Mutating a nanobody against an actinomycete phosphatase

The target is a protein-tyrosine-phosphatase from Actinomycetes: MNTLGEADPGTTPFRVCFVCAGNICRSPMAESVFTDLVAAAGLERVVEVSSAGTGDWHVGEHADHRTVTALRAHGHDATAHRAKQFDPDRFDSYDLVVALDRSHERILRAWAGNDADRSKVHLLLSFDSTSGTRDVPDPYYSDAQMFETVLGMIDHACRSLFHQLEPALTQGATP

The starting nanobody, numbered sequentially along its chain, is: EVQLVESGGGVVQPGGSLRLSCVASRITFRIYYMAWYRQTPGNQRDWLATIFGESVINYADSVKGRFTVSRDNAKNTVYLQMNSLRPEDTALYYCRDQIRGYWGQGTLVTVSS

Structure prediction before any mutation:
Amino acid sequence: MNTLGEADPGTTPFRVCFVCAGNICRSPMAESVFTDLVAAAGLERVVEVSSAGTGDWHVGEHADHRTVTALRAHGHDATAHRAKQFDPDRFDSYDLVVALDRSHERILRAWAGNDADRSKVHLLLSFDSTSGTRDVPDPYYSDAQMFETVLGMIDHACRSLFHQLEPALTQGATP
Amino acid sequence: EVQLVESGGGVVQPGGSLRLSCVASRITFRIYYMAWYRQTPGNQRDWLATIFGESVINYADSVKGRFTVSRDNAKNTVYLQMNSLRPEDTALYYCRDQIRGYWGQGTLVTVSS
């Protein structure tokens, strides 16, 4: 810990949290995709990935079985996922908080207790310059095709986010 | 070791302007997710502004409209343009790498008549 109560530079991972409403559909997809990108690059000790929901309705539950099925079809495993609610008092646990849609973004920004924490909140699709939309649709009341579409949107944006961060993560990881 | 180096501080009259720079000591150290802070004696560092790449910039309410963050990727440098300076802007100004938590050593800005 340095004199500001922070960990020494270069000793803690960069912490990313993906947030949707229930933490059973969209944000577990993002967590799974981004975790596997981090692992494929050998950056597991440099980046921590998590997800949470703005609501508490599903706390303790597994990811939606349709989310698990879509992820598995694309080589990802979310079977260990348990839903949790984002804790507004723990913004200091994260360096980047990624909202899946604008309603999540608005709630997270309202929960932030200061401007520095508020500045951590970004929309996932804002990292995808090719996206024609700002919101990842909620697939919960829809069919398997929607889950595949949503996963495709999330995958593309997560790859774009990772590509933008990766050079800084690899440079900053060297003591 | 990596050092972030702030420069551009100095003494200026109220209403004046200064432009601060922040650059990494190693040319290959990519600065990407960066923030500016300031500190007065006996107080915690106050967050002022954050830049994430080129297109995602946020400001503290106390400086919005007066301070502007920008970057020059060719120079691997982030800037803080400070306009309409007031005596209460007198502080030691720091840049911080938000990915790895590195701080610069600071550059002093004094606003006085």

All structures and binding effects here come from computation, and none from measurement.

Round 1. What does T50V do in the binder's CDR2? Prediction: It is damaging, and the starting design remains the incumbent. Valine replaces threonine's hydroxyl with a methyl, and both only graze target Ser119. Elsewhere, binder Val56 gains contact with target Phe127, while binder Arg100 loses its backbone hydrogen bond to target Gly10. The contacts at the mutated site offer no explanation.

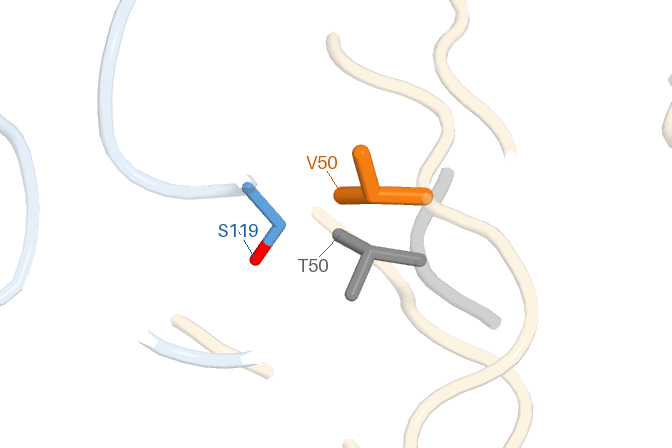
T50V beside target Ser119, with the old side chain gray, the new one orange and target residues blue. Here and below, any dashes link polar atoms that lie close in one sampled model; the text counts only contacts that most of the models share.

Round 2. How do Y59N in CDR2 and I99L in CDR3 fare together? Prediction: The pair is deleterious and is dropped. Binder position 59 makes no lasting target contact as either residue. Leu99 keeps isoleucine's hydrophobic contacts with target Phe14 and Leu165 and adds Ala168, so lost packing at these sites does not account for the result.

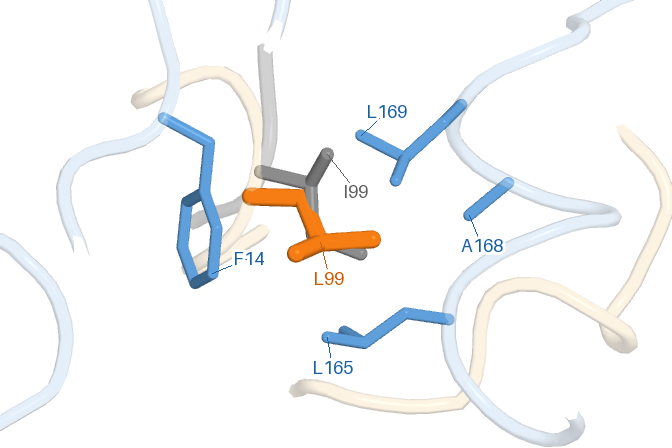
I99L with target Phe14, Leu165, Ala168 and Leu169.

Round 3. What follows from adding a hydroxyl in CDR2 with F52Y? Prediction: The effect is severely damaging, so Phe52 stays. In the incumbent, this ring nestles against target Leu96, His122, Phe127, Leu161 and Leu165. With tyrosine, the complex cannot be modelled reliably. This largely nonpolar pocket probably lacks the room or the hydrogen-bond partner that a hydroxyl needs.

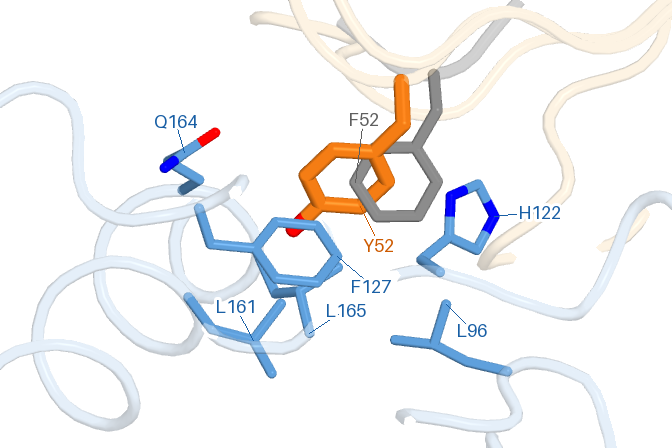
F52Y among target Leu96, His122, Phe127, Leu161, Gln164 and Leu165.

Round 4. What if I99L comes with F29L in CDR1? Prediction: The combination is neutral, leaving the incumbent in place. Binder Phe29 only brushes target Gln171 and Gly172, and leucine loses even that. Binder Leu99 still touches target Phe14 but trades Leu165 for Ala168. Leucine thus seems acceptable at 99, which casts some suspicion on Y59N in round 2.

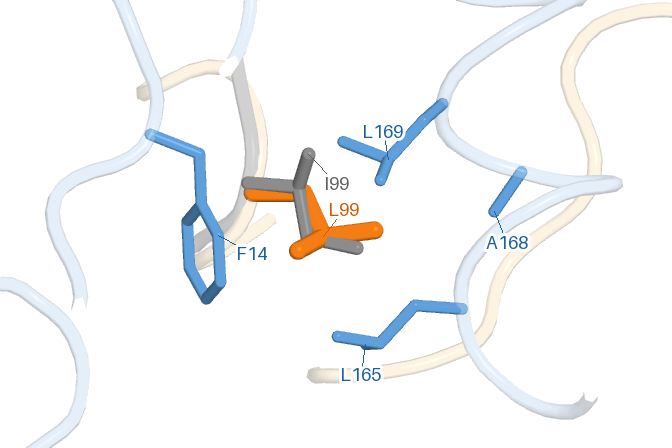
I99L near target Phe14, Leu165, Ala168 and Leu169.

Round 5. How does the binder respond to T28S in CDR1 with R96V in CDR3? Prediction: Together they are deleterious, and neither is kept. Serine, like threonine, makes only glancing contact with target Gln171. Binder Arg96 forms a salt bridge with target Glu6, which a short, uncharged valine cannot replace. That loss is the likelier cause, though the pairing prevents a firm assignment.

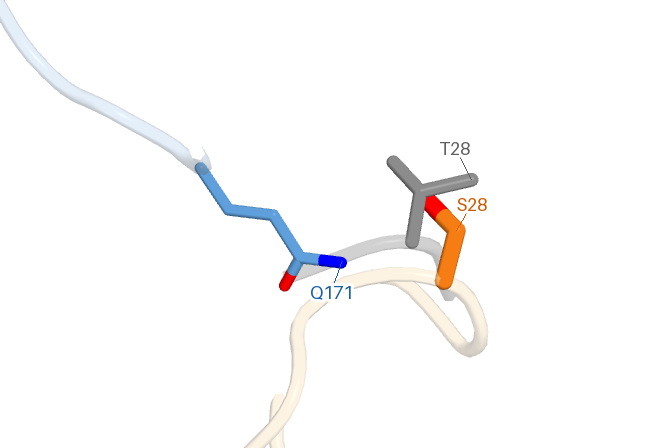
T28S beside target Gln171.

Round 6. What comes of N58K in CDR2 plus R96H and I99E in CDR3? Prediction: The set is strongly deleterious and is discarded. No dependable binding arrangement emerges, so any explanation rests on the incumbent's contacts. Lys58 would bring positive charge near target Arg109, His96 would probably give up the salt bridge to target Glu6, and Glu99 would press a carboxylate against target Phe14 and Leu165. Any of these could contribute.

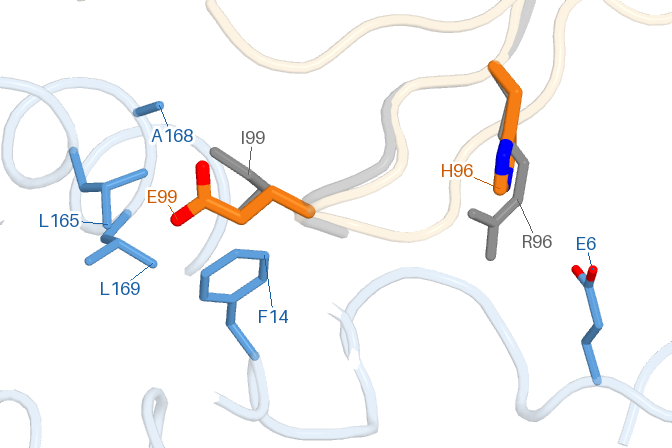
I99E and R96H, drawn in the incumbent's pose, with target Glu6, Phe14, Leu165, Ala168 and Leu169.

Round 7. Where do T28K in CDR1 and Y102F in CDR3 lead? Prediction: They are damaging as a pair, and the incumbent stands. Binder Lys28 still only skims target Gln171. Binder Tyr102 rests on target Pro9, but phenylalanine does not hold that contact, and the salt bridge from binder Arg96 to target Glu6 also disappears. The grip on the target's N-terminal loop may have loosened.

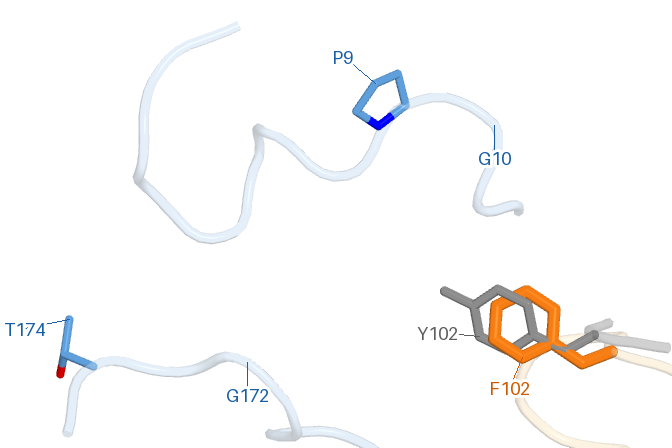
Y102F with target Pro9, Gly10, Gly172 and Thr174.

Round 8. What is the effect of T28V in CDR1 with R100P and G101Q in CDR3? Prediction: Heavy damage results, so all three are left behind. The variant has no trustworthy modelled position on the target. In the incumbent, binder Arg100 touches target Gly172 and makes a backbone hydrogen bond with Gly10, while binder Thr28 and Gly101 hardly participate. Proline lacks a backbone NH, and replacing glycine restricts the turns a chain can make, so CDR3 may be distorted.

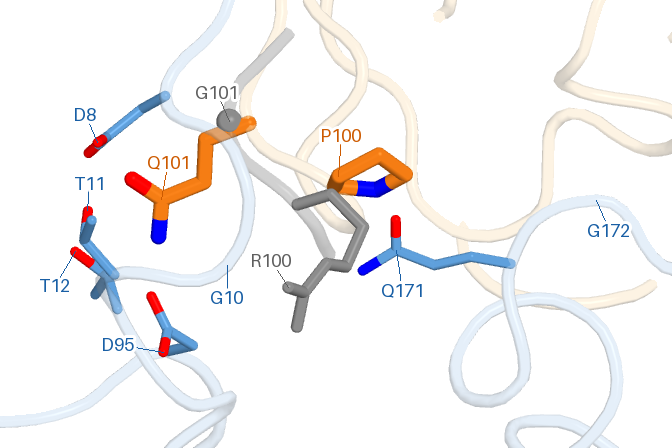
R100P and G101Q with target Asp8, Gly10, Thr11, Thr12, Asp95, Gln171 and Gly172.

Round 9. What does adding a hydroxyl in CDR1 with F29Y do? Prediction: It is advantageous, and this variant becomes the incumbent. Where phenylalanine only brushes target Gln171 and Gly172, tyrosine settles against Gln171. Binder Ile99 also gains contacts with target Ala168 and Leu169. Unlike the pocket in round 3, this polar loop can plausibly accommodate a hydroxyl, and the slightly longer side chain may help span the gap.

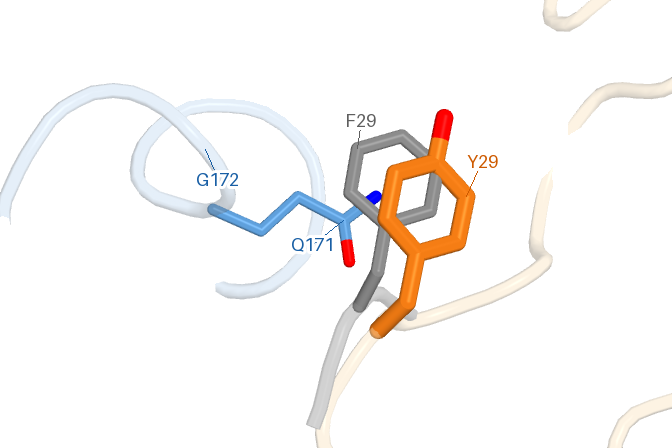
F29Y beside target Gln171 and Gly172.

Round 10. How does Y32F in CDR1 combine with F52I and N58D in CDR2? Prediction: The trio is beneficial, and all three join Tyr29 in the new incumbent. Binder Phe32 gives up tyrosine's hydrogen bond to target Gln164 but still lies against Gln164 and Leu165, and now reaches Leu161. Binder Ile52 keeps target His122 and Phe127 while releasing Leu96. Binder position 58 exchanges contact with target Ser119 for a salt bridge to Arg109. Nearby, binder Glu54 gains a backbone hydrogen bond to target Gln164, and binder Val56 adds target Ser126 and Phe127. Binder Ile99 leaves target Ala168, and binder Asp61 parts from target Asp115, ending both a hydrogen bond and a close approach of like charges. Better charge matching and rearranged packing could both help, but no single mutation can take the credit.

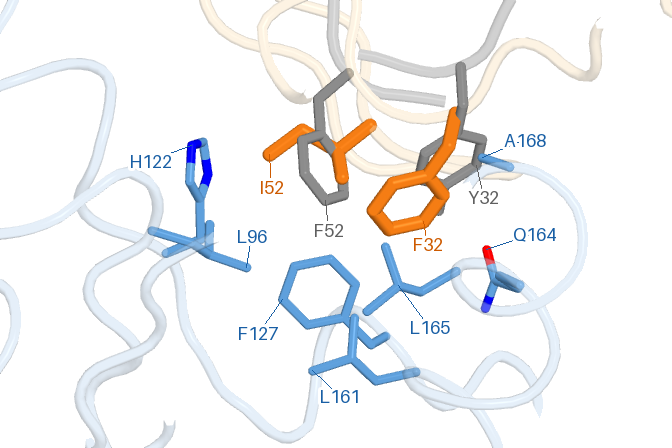
Y32F and F52I with target Leu96, His122, Phe127, Leu161, Gln164, Leu165 and Ala168.

Round 11. What happens when Y33F removes a hydroxyl in CDR1? Prediction: The mutation is deleterious, and Tyr33 is retained. Tyrosine lies against target Phe14 and Leu96 and hydrogen-bonds to the backbone of Asp95, whereas phenylalanine keeps only Phe14. Binder Arg30 gains target Ala168, but binder Ile99 loses target Leu169. Perhaps the rigid ring fits less well without its polar anchor.

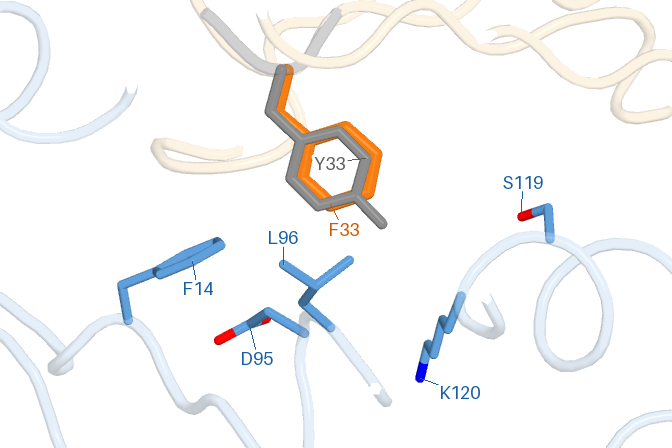
Y33F with target Phe14, Asp95, Leu96, Ser119 and Lys120.

Round 12. What about shortening two CDR3 side chains with Q98N and I99V? Prediction: The pair is advantageous, and both enter the incumbent. Binder Asn98, like glutamine, only grazes target Phe14 and Asp95. Binder Val99 keeps isoleucine's contacts with target Phe14 and Leu169 and adds Leu165 and Ala168. Binder Arg100 also recovers its backbone hydrogen bond to target Gly10, which had lapsed. A smaller side chain may let the loop sit closer, although Asn98 could share the credit.

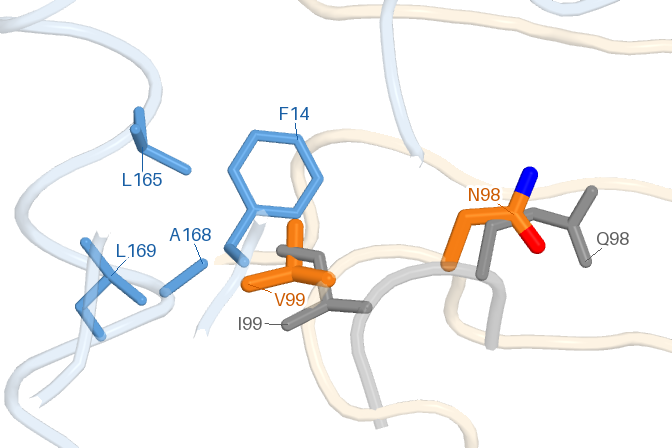
I99V and Q98N with target Phe14, Leu165, Ala168 and Leu169.

Round 13. How does V99H fare at that same site? Prediction: It is highly damaging, so Val99 stays. Histidine touches target Pro13 and Phe14 but abandons Leu165, Ala168 and Leu169. Binder Tyr29 loses target Ala168, binder Tyr33 shifts its packing from target Leu96 to Asp95, and binder Phe32 picks up target Phe14. The polar ring seems poorly suited to a hollow that accepts aliphatic side chains.

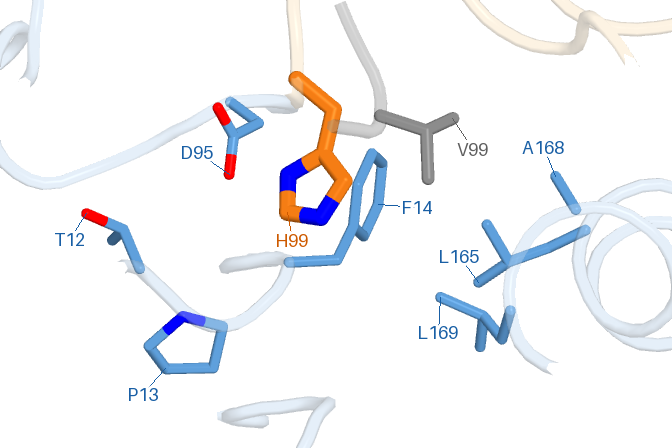
V99H with target Thr12, Pro13, Phe14, Asp95, Leu165, Ala168 and Leu169.

Round 14. What do R30H and Y33F in CDR1 do alongside G53A in CDR2? Prediction: Their joint effect is deleterious, and the incumbent holds. Binder His30 keeps arginine's contact with target Pro167 and adds a backbone hydrogen bond to Gln171. Binder Ala53 rests on target Phe127 and Gln164, where glycine scarcely reaches Gln164. However, binder Phe33 loses the hydrogen bond to target Asp95, despite keeping Phe14 and Leu96, and binder Tyr29 leaves target Ala168. Round 11 makes Y33F a suspect.

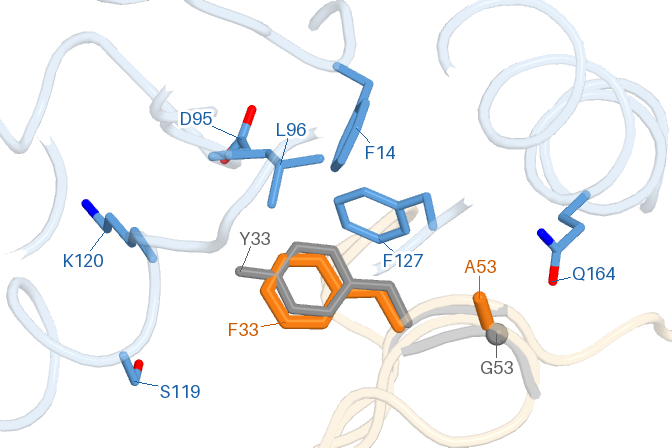
Y33F and G53A with target Phe14, Asp95, Leu96, Ser119, Lys120, Phe127 and Gln164.

Round 15. What does a flexible side chain do here, with Y33M? Prediction: It is tolerated, with no clear gain, and the incumbent keeps Tyr33. Methionine touches target Phe14 but loses Leu96 and the hydrogen bond to Asp95. Binder Phe32 gains target Phe14, while binder Tyr29 loses target Ala168. The hydrogen bond therefore appears dispensable. Methionine may adapt where phenylalanine cannot, but the contacts alone do not explain their difference.

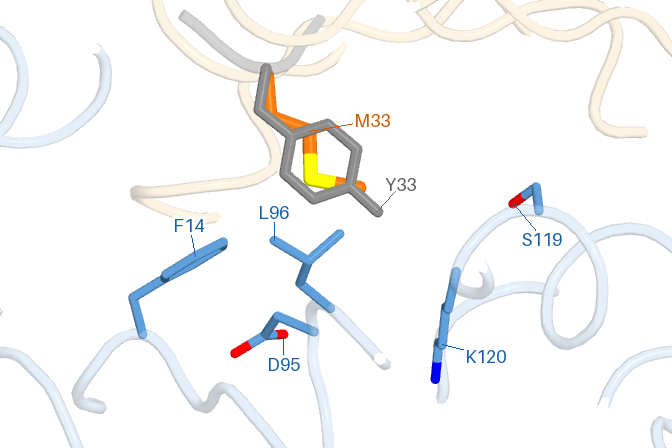
Y33M with target Phe14, Asp95, Leu96, Ser119 and Lys120.

Round 16. How do T28D in CDR1 and R100I in CDR3 perform? Prediction: This combination is damaging and is not adopted. Binder position 28, previously free of stable contact, gains a backbone hydrogen bond to target Gln171, as does binder Arg30. Binder Tyr29 and Ile100 both touch target Gly172, but position 100 loses its backbone hydrogen bond to target Gly10. Branched isoleucine may shift the loop, at a cost the new contacts do not repay.

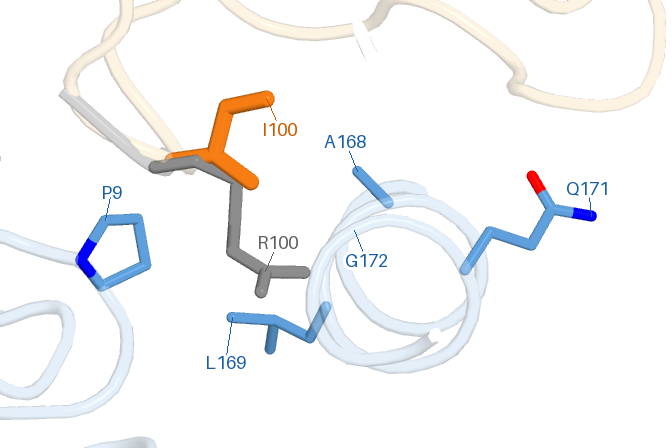
R100I with target Pro9, Ala168, Leu169, Gln171 and Gly172.

Round 17. What results from R26K in CDR1 with V56Y in CDR2? Prediction: The pair is deleterious, so the incumbent is unchanged. Binder position 26 stays marginal, brushing target Thr170 and Gln171 instead of Gly172. Binder Tyr56 keeps target His122 and hydrogen-bonds to Glu105, but gives up valine's packing on Ser126 and Phe127. Elsewhere, binder Phe32 gains target Phe127, binder Ile52 gains target Leu96, and binder Thr50 hydrogen-bonds to target Ser119. Valine's compact fit may be worth more than these additions.

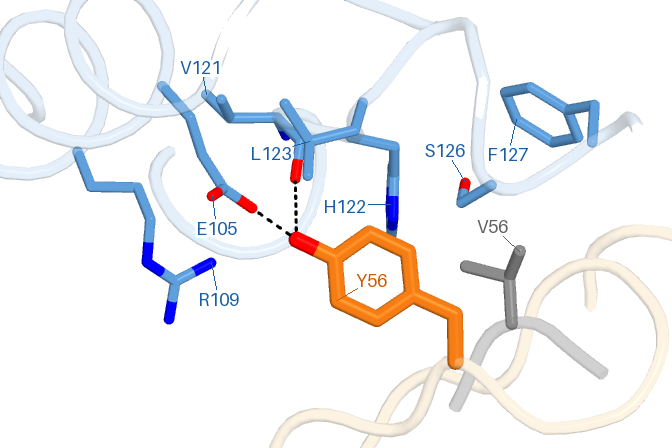
V56Y with target Glu105, Arg109, Val121, His122, Leu123, Ser126 and Phe127.

The best design overall is the incumbent from round 12, carrying F29Y, Y32F, F52I, N58D, Q98N and I99V. Its interface is modelled with confidence, and it is predicted to be a large improvement on the start.

Its sequence is: EVQLVESGGGVVQPGGSLRLSCVASRITYRIFYMAWYRQTPGNQRDWLATIIGESVIDYADSVKGRFTVSRDNAKNTVYLQMNSLRPEDTALYYCRDNVRGYWGQGTLVTVSS

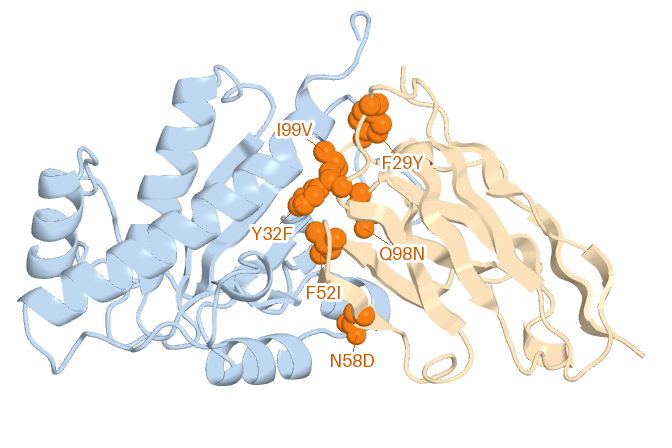
The whole final complex, with the target pale blue, the binder pale orange and side chains that differ from the start as orange spheres.

For this target, the predictions favor a well-fitted hydrophobic center. Binder position 99 suits a small aliphatic residue, such as valine, against target Phe14, Leu165, Ala168 and Leu169. Binder Phe32 covers target Leu161, Gln164 and Leu165, while nonpolar Ile52 and compact Val56 meet target His122 and Phe127. Binder position 33, over target Phe14, accepts tyrosine or methionine, and position 29 prefers tyrosine.

Around that center, the predictions favor complementary charges, with binder Asp58 facing target Arg109 and binder Arg96 facing target Glu6. They also support keeping binder Arg100 and Tyr102 against target Gly10 and Pro9. Binder framework residues Trp47 and Trp103 touch the target too, but are untested.

The clearest things to avoid in the binder are tyrosine at 52, histidine at 99 and phenylalanine at 33. Glutamate at 99, lysine at 58, proline at 100 and tyrosine at 56 also look risky, though each appears only alongside other mutations. Extra contacts at the rim do not by themselves bring stronger predicted binding.